# Side-chain changes in a minibinder against general stress protein 26

A tryptophan lies on one of the strands of general stress protein 26 from Bacteroidota, sharing a surface with a tyrosine, several phenylalanines and neighbouring loops. A 78-residue minibinder lays two helices across this site.

Target sequence: MEHAEDHLKNLEGPEAKAKLKELVEKAENCFFCSGIKTGLPFSTRPMSEQLVDEDGSIWFLSRKDSGKNAEIAEDPFVQLLFQADKHTGYISIYGIAETIDDQQKIDELWQPMFKVWFEKGKNDPMISLIKVDPTQGYYWDTKHGKAVAFLKIAVSLVTGKAMDDSVEGRLDVS

Starting binder: SLREEIDRLDDKLHAVFNEAFNYIVAKEAEGEYDQRKDPEAVELMRQILDLLAQLTVVSELLEEEEEEEEEEEEEEEQ

Structure prediction before any mutation:
């Protein structure tokens, strides 16, 4: 595995995280697929207005009573399928989802436009966050006719937890 | 050409993605909706995945063609 070719065809760790953040921030719409381990067809719904934080996690606003929140609680493995900016490509991301009820995080992510979905504002008790921690992905760069694999994106799971068997087993599943 | 095939797949994928997205958004706005029970939505999502699979293959072929052209140009350098 010589270094120059790996750099051109595969991205890992911090480089994968940075590129993924760039691509997802430019994308507007995605399909959020859940129940991917429980069978076909996957439960799929359109999502937009996703936010990406500095550690590469992808955030969506949701309602506590939504069907997708219940599906994530049962099977946290998800696939996100993004259409990148006009005629530049498509991105598929596999990750682990969890619902988060954290008012401080809601305050950090809140934008005034979200009031169209939550008329009571950022303190609406029905607001839920969905956090997706990407593990791997794939980018079809149609502008250049290339494809790039994103490996080991979940570098944030490598902090003091890298000694955890669950983290190591996750990285070895591929 | 393989470049033209990628452009064709990209155009079609863009159209099908938007069609699926808008269709499901509209269905969800009508009330309770389970996309898995709607054959139209299932078929649209299947088409998207099939087009991505085709795009993967064509992209690999284009990379191989470009590598072969570069080798031929190097060999023709007299």
């Amino acid at each position: 595995m010589e270094h120059a070719e790996d750099h051109l065809k595969n991205l890992e760790g911090p480089e994968a995280k940075a590129k993924l953040k760039e691509l997802v921030e430019k994308a507007e719409n995605c399909f959020f697929c859940s129940g991917i381990k429980t069978g076909l067809p996957f439960s799929t719904r359109p999502m937009s207005e996703q936010l990406v934080d500095e550690d590469g996690s992808i955030w969506f606003l949701s309602r506590k009573d939504s069907g997708k929140n219940a599906e994530i609680a049962e099977d946290p493995f998800v696939q996100l399928l993004f259409q990148a900016d006009k005629h530049t490509g498509y991105i598929s991301i596999y990750g682990i989802a969890e619902t988060i009820d954290d008012q401080q995080k809601i305050d950090e992510l809140w934008q005034p436009m979200f009031k169209v979905w939550f008329e009571k504002g950022k303190n609406d008790p029905m607001i839920s966050l969905i956090k997706v921690d990407p593990t791997q992905g794939y980018y079809w760069d149609t502008k250049h006719g290339k494809a790039v694999a994103f490996l080991k994106i979940a570098v944030s799971l490598v902090t003091g937890k890298a000694m955890d068997d669950s983290v190591e087993g996750r990285l070895d599943v591929s | 050409s393989l470049r033209e095939e990628i452009d064709r797949l990209d155009d079609k994928l863009h159209a099908v993605f938007n069609e699926a997205f808008n269709y499901i958004v509209a269905k969800e706005a009508e009330g309770e909706y389970d996309q898995r029970k709607d054959p139209e939505a299932v078929e649209l999502m299947r088409q998207i995945l099939d087009l991505l699979a085709q795009l993967t293959v064509v992209s690999e072929l284009l990379e191989e063609e470009e590598e072969e052209e570069e080798e031929e140009e190097e060999e023709e350098e007299q």

All structures and outcomes described here are computed, and none has been measured. Each design alters the binder and is compared with the working design, the best so far.

## 1. Position 17

With phenylalanine 17 changed to tryptophan, predicted binding is stronger than for the starting binder. The phenylalanine, on the first helix, rests against the target's Asn29, Phe31, Leu81, Phe82 and Gln83. Tryptophan keeps the last four contacts, reaches Tyr90 and hydrogen-bonds to Asn29. Its larger ring probably fills this partly aromatic patch better, although the hydrogen bond does not persist in later models. This becomes the working design.

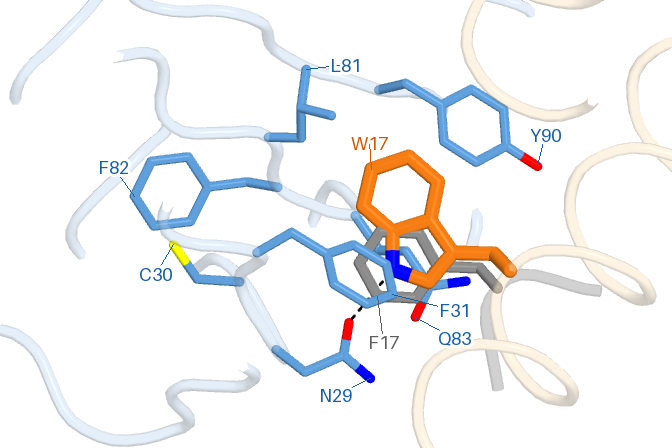
Phenylalanine 17 (gray) to tryptophan (orange), with target residues in blue, including Asn29, Phe31, Gln83 and Tyr90. Dashes in these pictures mark polar contacts in a single prediction; a bond that most other predictions lack is treated as absent in the text.

## 2. Position 77

Changing glutamate 77 to aspartate leaves predicted binding unchanged. Neither acid makes a lasting target contact from the end of the second helix, and the change is set aside.

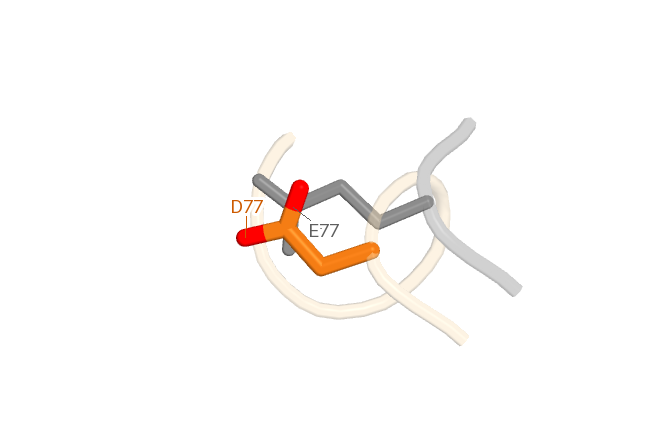
Glutamate 77 to aspartate, with no target residue near enough to draw.

## 3. Position 28

Changing glutamate 28 to tyrosine does not appreciably alter modelled affinity. The first-helix glutamate only grazes the target's Arg45 and Pro46, whereas tyrosine lies against both and hydrogen-bonds to the Thr44 backbone. These added contacts bring no evident benefit, so glutamate stays.

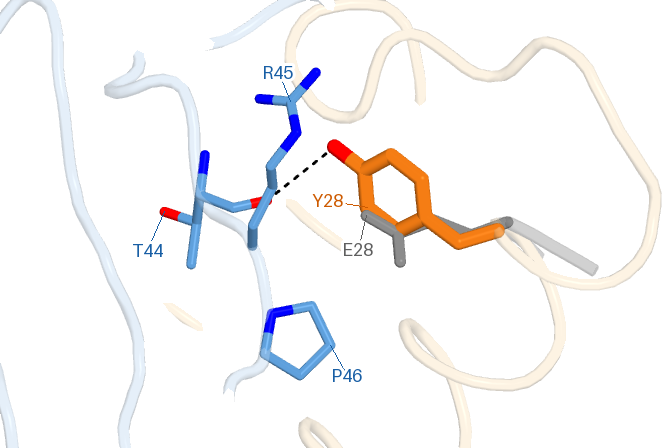
Glutamate 28 to tyrosine, beside the target's Thr44, Arg45 and Pro46.

## 4. Positions 55, 63 and 74

Together, leucine 55 to asparagine, glutamate 63 to serine and glutamate 74 to proline greatly impair predicted binding. Leu55, on the second helix, touches the target's Tyr90, Trp140 and Thr142, but the polar asparagine retains only Trp140. Ser63 loses a salt bridge to the target's Lys9, and position 74 makes no steady contact in either form.

The binder's Arg3 and Asp10 also lose hydrogen bonds to Thr142 and Tyr90, respectively. Poorer hydrophobic packing at 55 is a plausible cause, but cannot be separated from the other changes. All three are discarded.

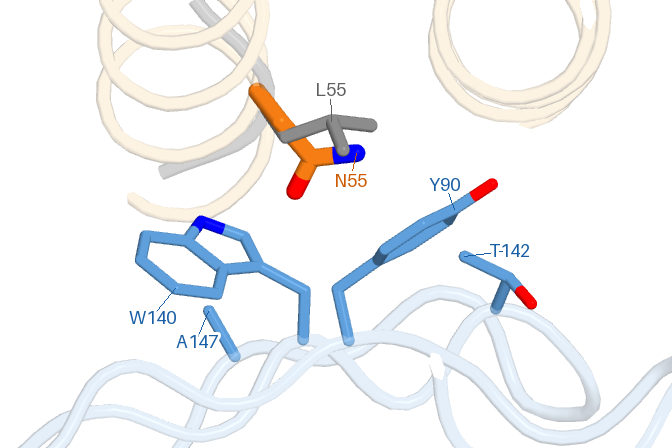
Leucine 55 to asparagine, near the target's Tyr90, Trp140 and Thr142.

## 5. Positions 24, 59 and 62

The next design combines isoleucine 24 to leucine, serine 59 to methionine and leucine 62 to tyrosine, and its computed binding is judged better. On the first helix, Leu24 adds the target's Phe31 and Thr44 to the existing contact with Pro46. On the second, Ser59 touches only Lys146, while methionine also reaches Trp140, Asp141, Thr142, Gly145 and Ala147. Position 62 meets Gly145 both before and after.

A long, flexible, nonpolar side chain seems well suited to the stretch beyond Trp140, though no single change can take the credit. All three enter the working design.

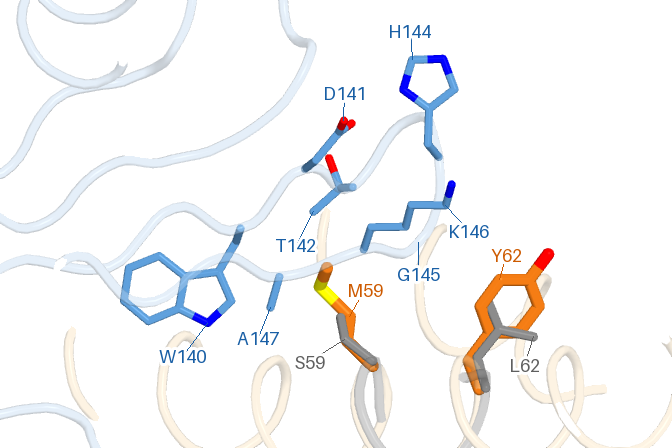
Serine 59 to methionine and leucine 62 to tyrosine, beside the target's Trp140, Thr142, Gly145 and Lys146.

## 6. Position 13

With leucine 13 changed to alanine, the modelled complex appears as stable as the working design. Both residues touch the target's Tyr90 from the first helix, suggesting that a methyl group suffices here. Leucine is retained.

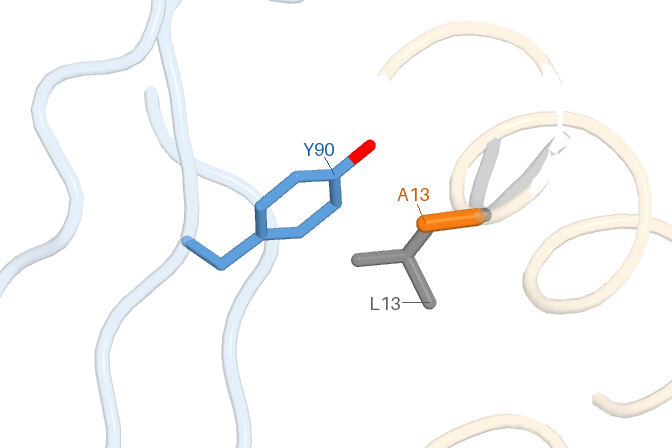
Leucine 13 to alanine, next to the target's Tyr90.

## 7. Positions 21, 66 and 77

With phenylalanine 21 to tryptophan, glutamate 66 to arginine and glutamate 77 to aspartate, predicted binding strength seems level with the working design. On the first helix, Trp21 keeps the phenylalanine's contacts with the target's Asn29, Phe31 and Pro46 and adds Cys30. Positions 66 and 77 hold no steady contact before or after. None is adopted.

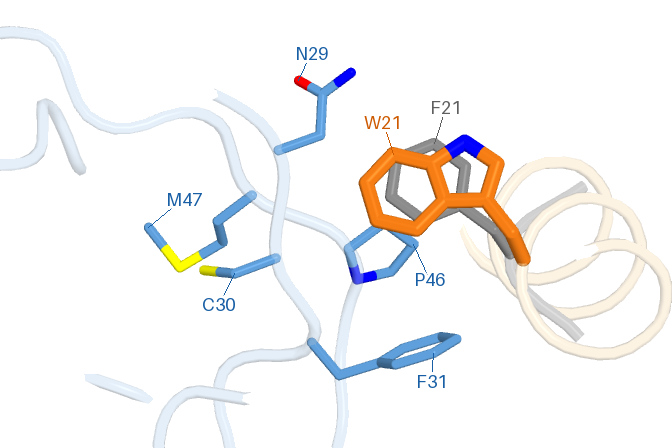
Phenylalanine 21 to tryptophan, near the target's Asn29, Cys30, Phe31 and Pro46.

## 8. Positions 21, 68 and 77

Combining phenylalanine 21 to tryptophan, glutamate 68 to alanine and glutamate 77 to aspartate leaves computed binding unchanged. Trp21 again adds the target's Cys30, while the two second-helix positions remain out of contact. The working design stands.

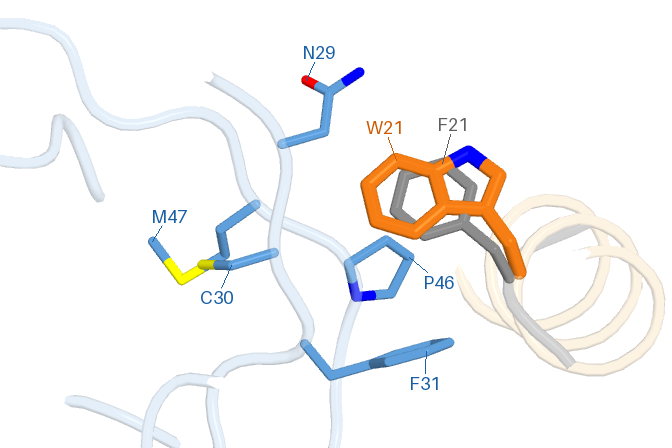
Phenylalanine 21 to tryptophan, with the target's Asn29, Cys30, Phe31, Pro46 and Met47.

## 9. Positions 18, 53 and 57

Changing asparagine 18 to threonine, alanine 53 to tryptophan and valine 57 to isoleucine does not shift predicted affinity. Position 18 gives up a marginal contact with the target's Gln83. Positions 53 and 57 engage no target residue even when enlarged, so the added bulk presumably goes unused. The changes are dropped.

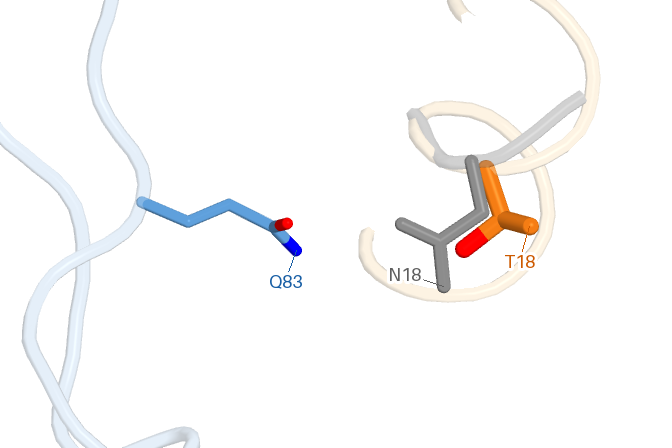
Asparagine 18 to threonine, near the target's Gln83.

## 10. Positions 36, 49 and 63

Arginine 36 to lysine, leucine 49 to tyrosine and glutamate 63 to lysine together have no clear effect on predicted binding. In the binder's loop, Lys36 still lies along the target's Pro41, Phe42 and Ser43 but loses the hydrogen bond to Ser43. Tyr49 keeps Phe42, adds Leu81 and hydrogen-bonds to Gln79. Lys63 gives up the glutamate's contacts with Lys146 and the Ala147 backbone. Gains and losses may cancel, or each may be small; none is carried forward.

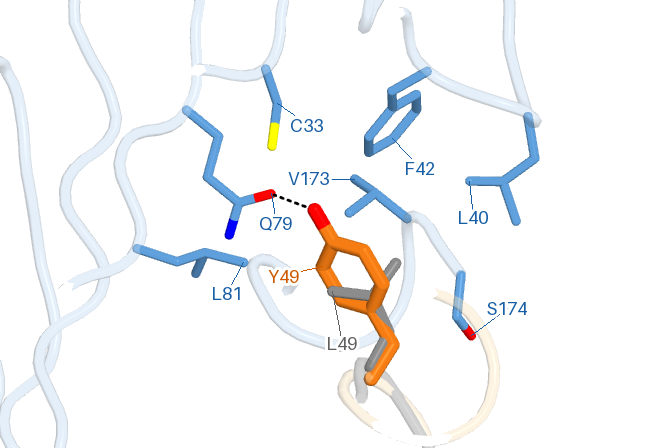
Leucine 49 to tyrosine, among target residues including Phe42, Gln79 and Leu81.

## 11. Position 21

Phenylalanine 21 to tryptophan is now assessed alone, and its predicted binding is judged equivalent. The extra contact with the target's Cys30 apparently adds little, perhaps because phenylalanine already covers the useful surface of Phe31 and Pro46. Phenylalanine stays.

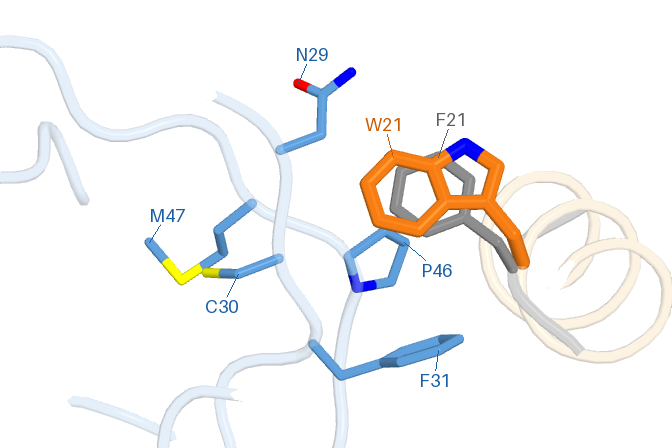
Phenylalanine 21 to tryptophan, facing the target's Asn29, Cys30, Phe31 and Pro46.

## 12. Position 77

With glutamate 77 changed to aspartate in the current working design, the modelled complex appears equally stable. The position still has no target partner, and glutamate remains.

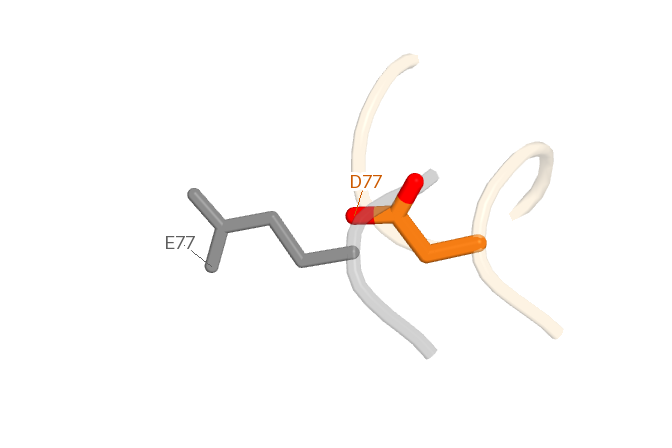
Glutamate 77 to aspartate, with the old binder overlaid on the new pose and no target residue close enough to show.

## 13. Positions 3, 13 and 45

With arginine 3 to serine, leucine 13 to phenylalanine and methionine 45 to proline, predicted binding is far weaker than for the working design. Ser3 loses the arginine's hydrogen bonds to the target backbone at Thr142 and Lys143. Pro45 keeps Thr44 but loses Phe31 and, lacking an amide hydrogen, may disturb the second helix.

Phe13 still touches the target's Tyr90, but the binder's His14 and Trp17 no longer do, and His14 loses its hydrogen bond to His87. Any of the three changes could contribute, and all are rejected.

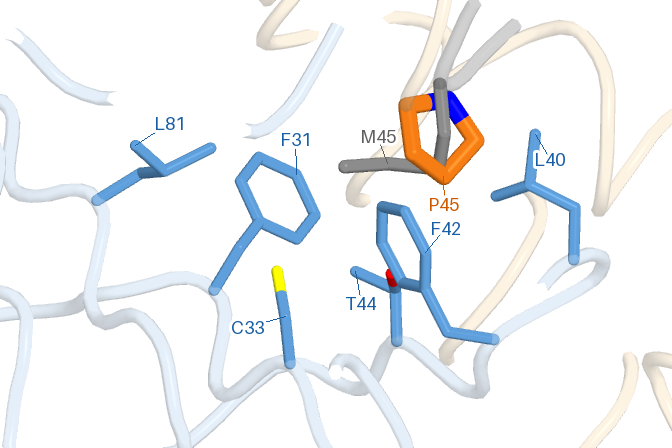
Methionine 45 to proline, near the target's Phe31, Phe42 and Thr44.

## 14. Positions 3, 17 and 21

Changing arginine 3 to aspartate, tryptophan 17 to valine and phenylalanine 21 to asparagine severely impairs computed binding. Asp3 forfeits the hydrogen bonds to the target's Thr142 and Lys143. Val17 retains Phe31 and Gln83 but cannot reach Leu81, Phe82 or Tyr90. Asn21 hydrogen-bonds to Asn29 and keeps Phe31, yet loses Pro46. Removing two rings probably leaves this surface poorly covered, though the share due to position 3 is unknown. None is kept.

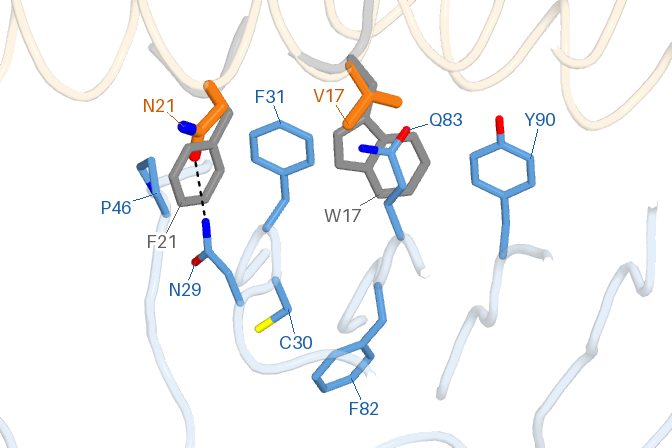
Tryptophan 17 to valine and phenylalanine 21 to asparagine, with the target's Asn29, Phe31, Pro46, Gln83 and Tyr90.

## 15. Positions 13, 21 and 35

Together, leucine 13 to phenylalanine, phenylalanine 21 to methionine and glutamine 35 to isoleucine decrease predicted affinity. Met21 preserves the ring's contacts and adds the target's Cys30. In the loop, Ile35 touches Ser43 and Thr44 but cannot make glutamine's side-chain hydrogen bond to the Thr44 backbone.

As in design 13, Phe13 meets Tyr90 while the binder's His14 and Trp17 lose it. The recurrence suggests that a ring here crowds its neighbours, although this change is never isolated. The working design stands.

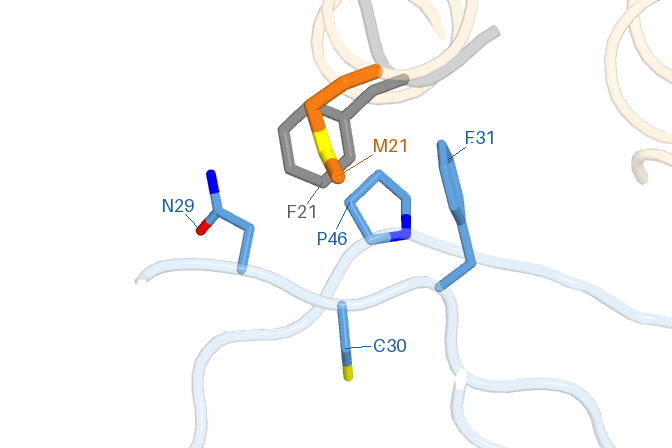
Phenylalanine 21 to methionine, beside the target's Asn29, Cys30, Phe31 and Pro46.

## 16. Position 23

Changing tyrosine 23 to histidine does not move predicted binding. Neither ring steadily engages the target from this first-helix position, and tyrosine is kept.

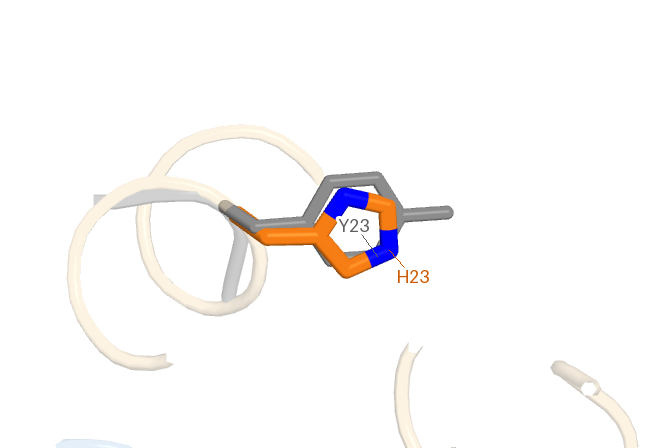
Tyrosine 23 to histidine, with no target residue within drawing range.

## 17. Position 78

With glutamine 78 changed to asparagine, computed binding is judged equivalent. The binder's terminal residue has no lasting target contact in either form, and the change is not adopted.

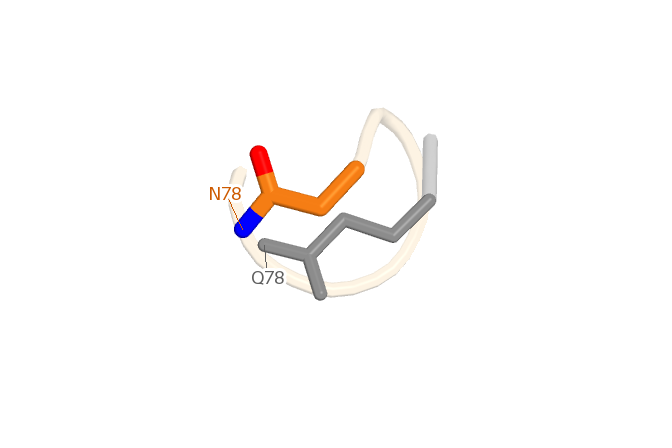
Glutamine 78 to asparagine, with the old binder overlaid on the new pose and no target residue near enough to draw.

## What the predictions favor

The best overall is design 5, which carries Trp17, Leu24, Met59 and Tyr62. It is predicted to bind better than the starting binder, with a confidently modelled interface.

Final binder: SLREEIDRLDDKLHAVWNEAFNYLVAKEAEGEYDQRKDPEAVELMRQILDLLAQLTVVMELYEEEEEEEEEEEEEEEQ

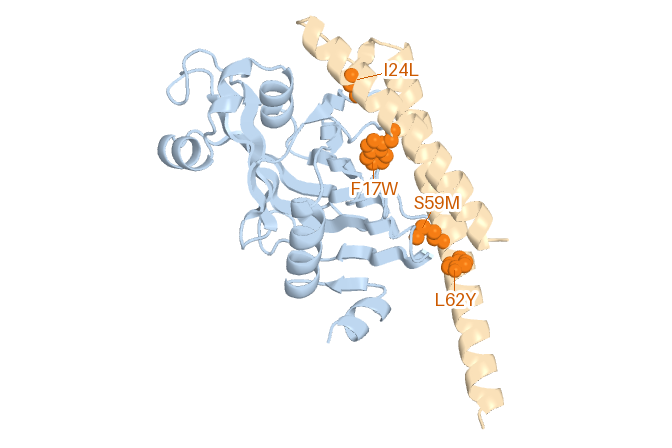
The final complex, with the target in pale blue, the binder in pale orange and side chains that differ from the start as orange spheres.

The predictions favor broad nonpolar coverage of two target patches. Around the target's Phe31 and Pro46, binder position 17 prefers tryptophan, the only improvement isolated. Either phenylalanine or tryptophan serves at 21, supported by Leu24 and Met45. Around the target's Tyr90 and Trp140, the favored binder presents Leu52, Leu55 and the long Met59, with leucine or alanine at 13.

Hydrogen bonds border these patches: the binder's Arg3 reaches the Thr142 and Lys143 backbone, Asp10 and His14 meet Tyr90, Gln35 meets Thr44, and Thr56 meets Trp140.

On evidence from combined changes only, the predictions caution against small or polar residues at 17, 21 and 55, phenylalanine at 13, proline at 45, and the loss of Arg3 or Gln35. Changes at positions without target contact, such as 23, 77 and 78, offer no expected gain.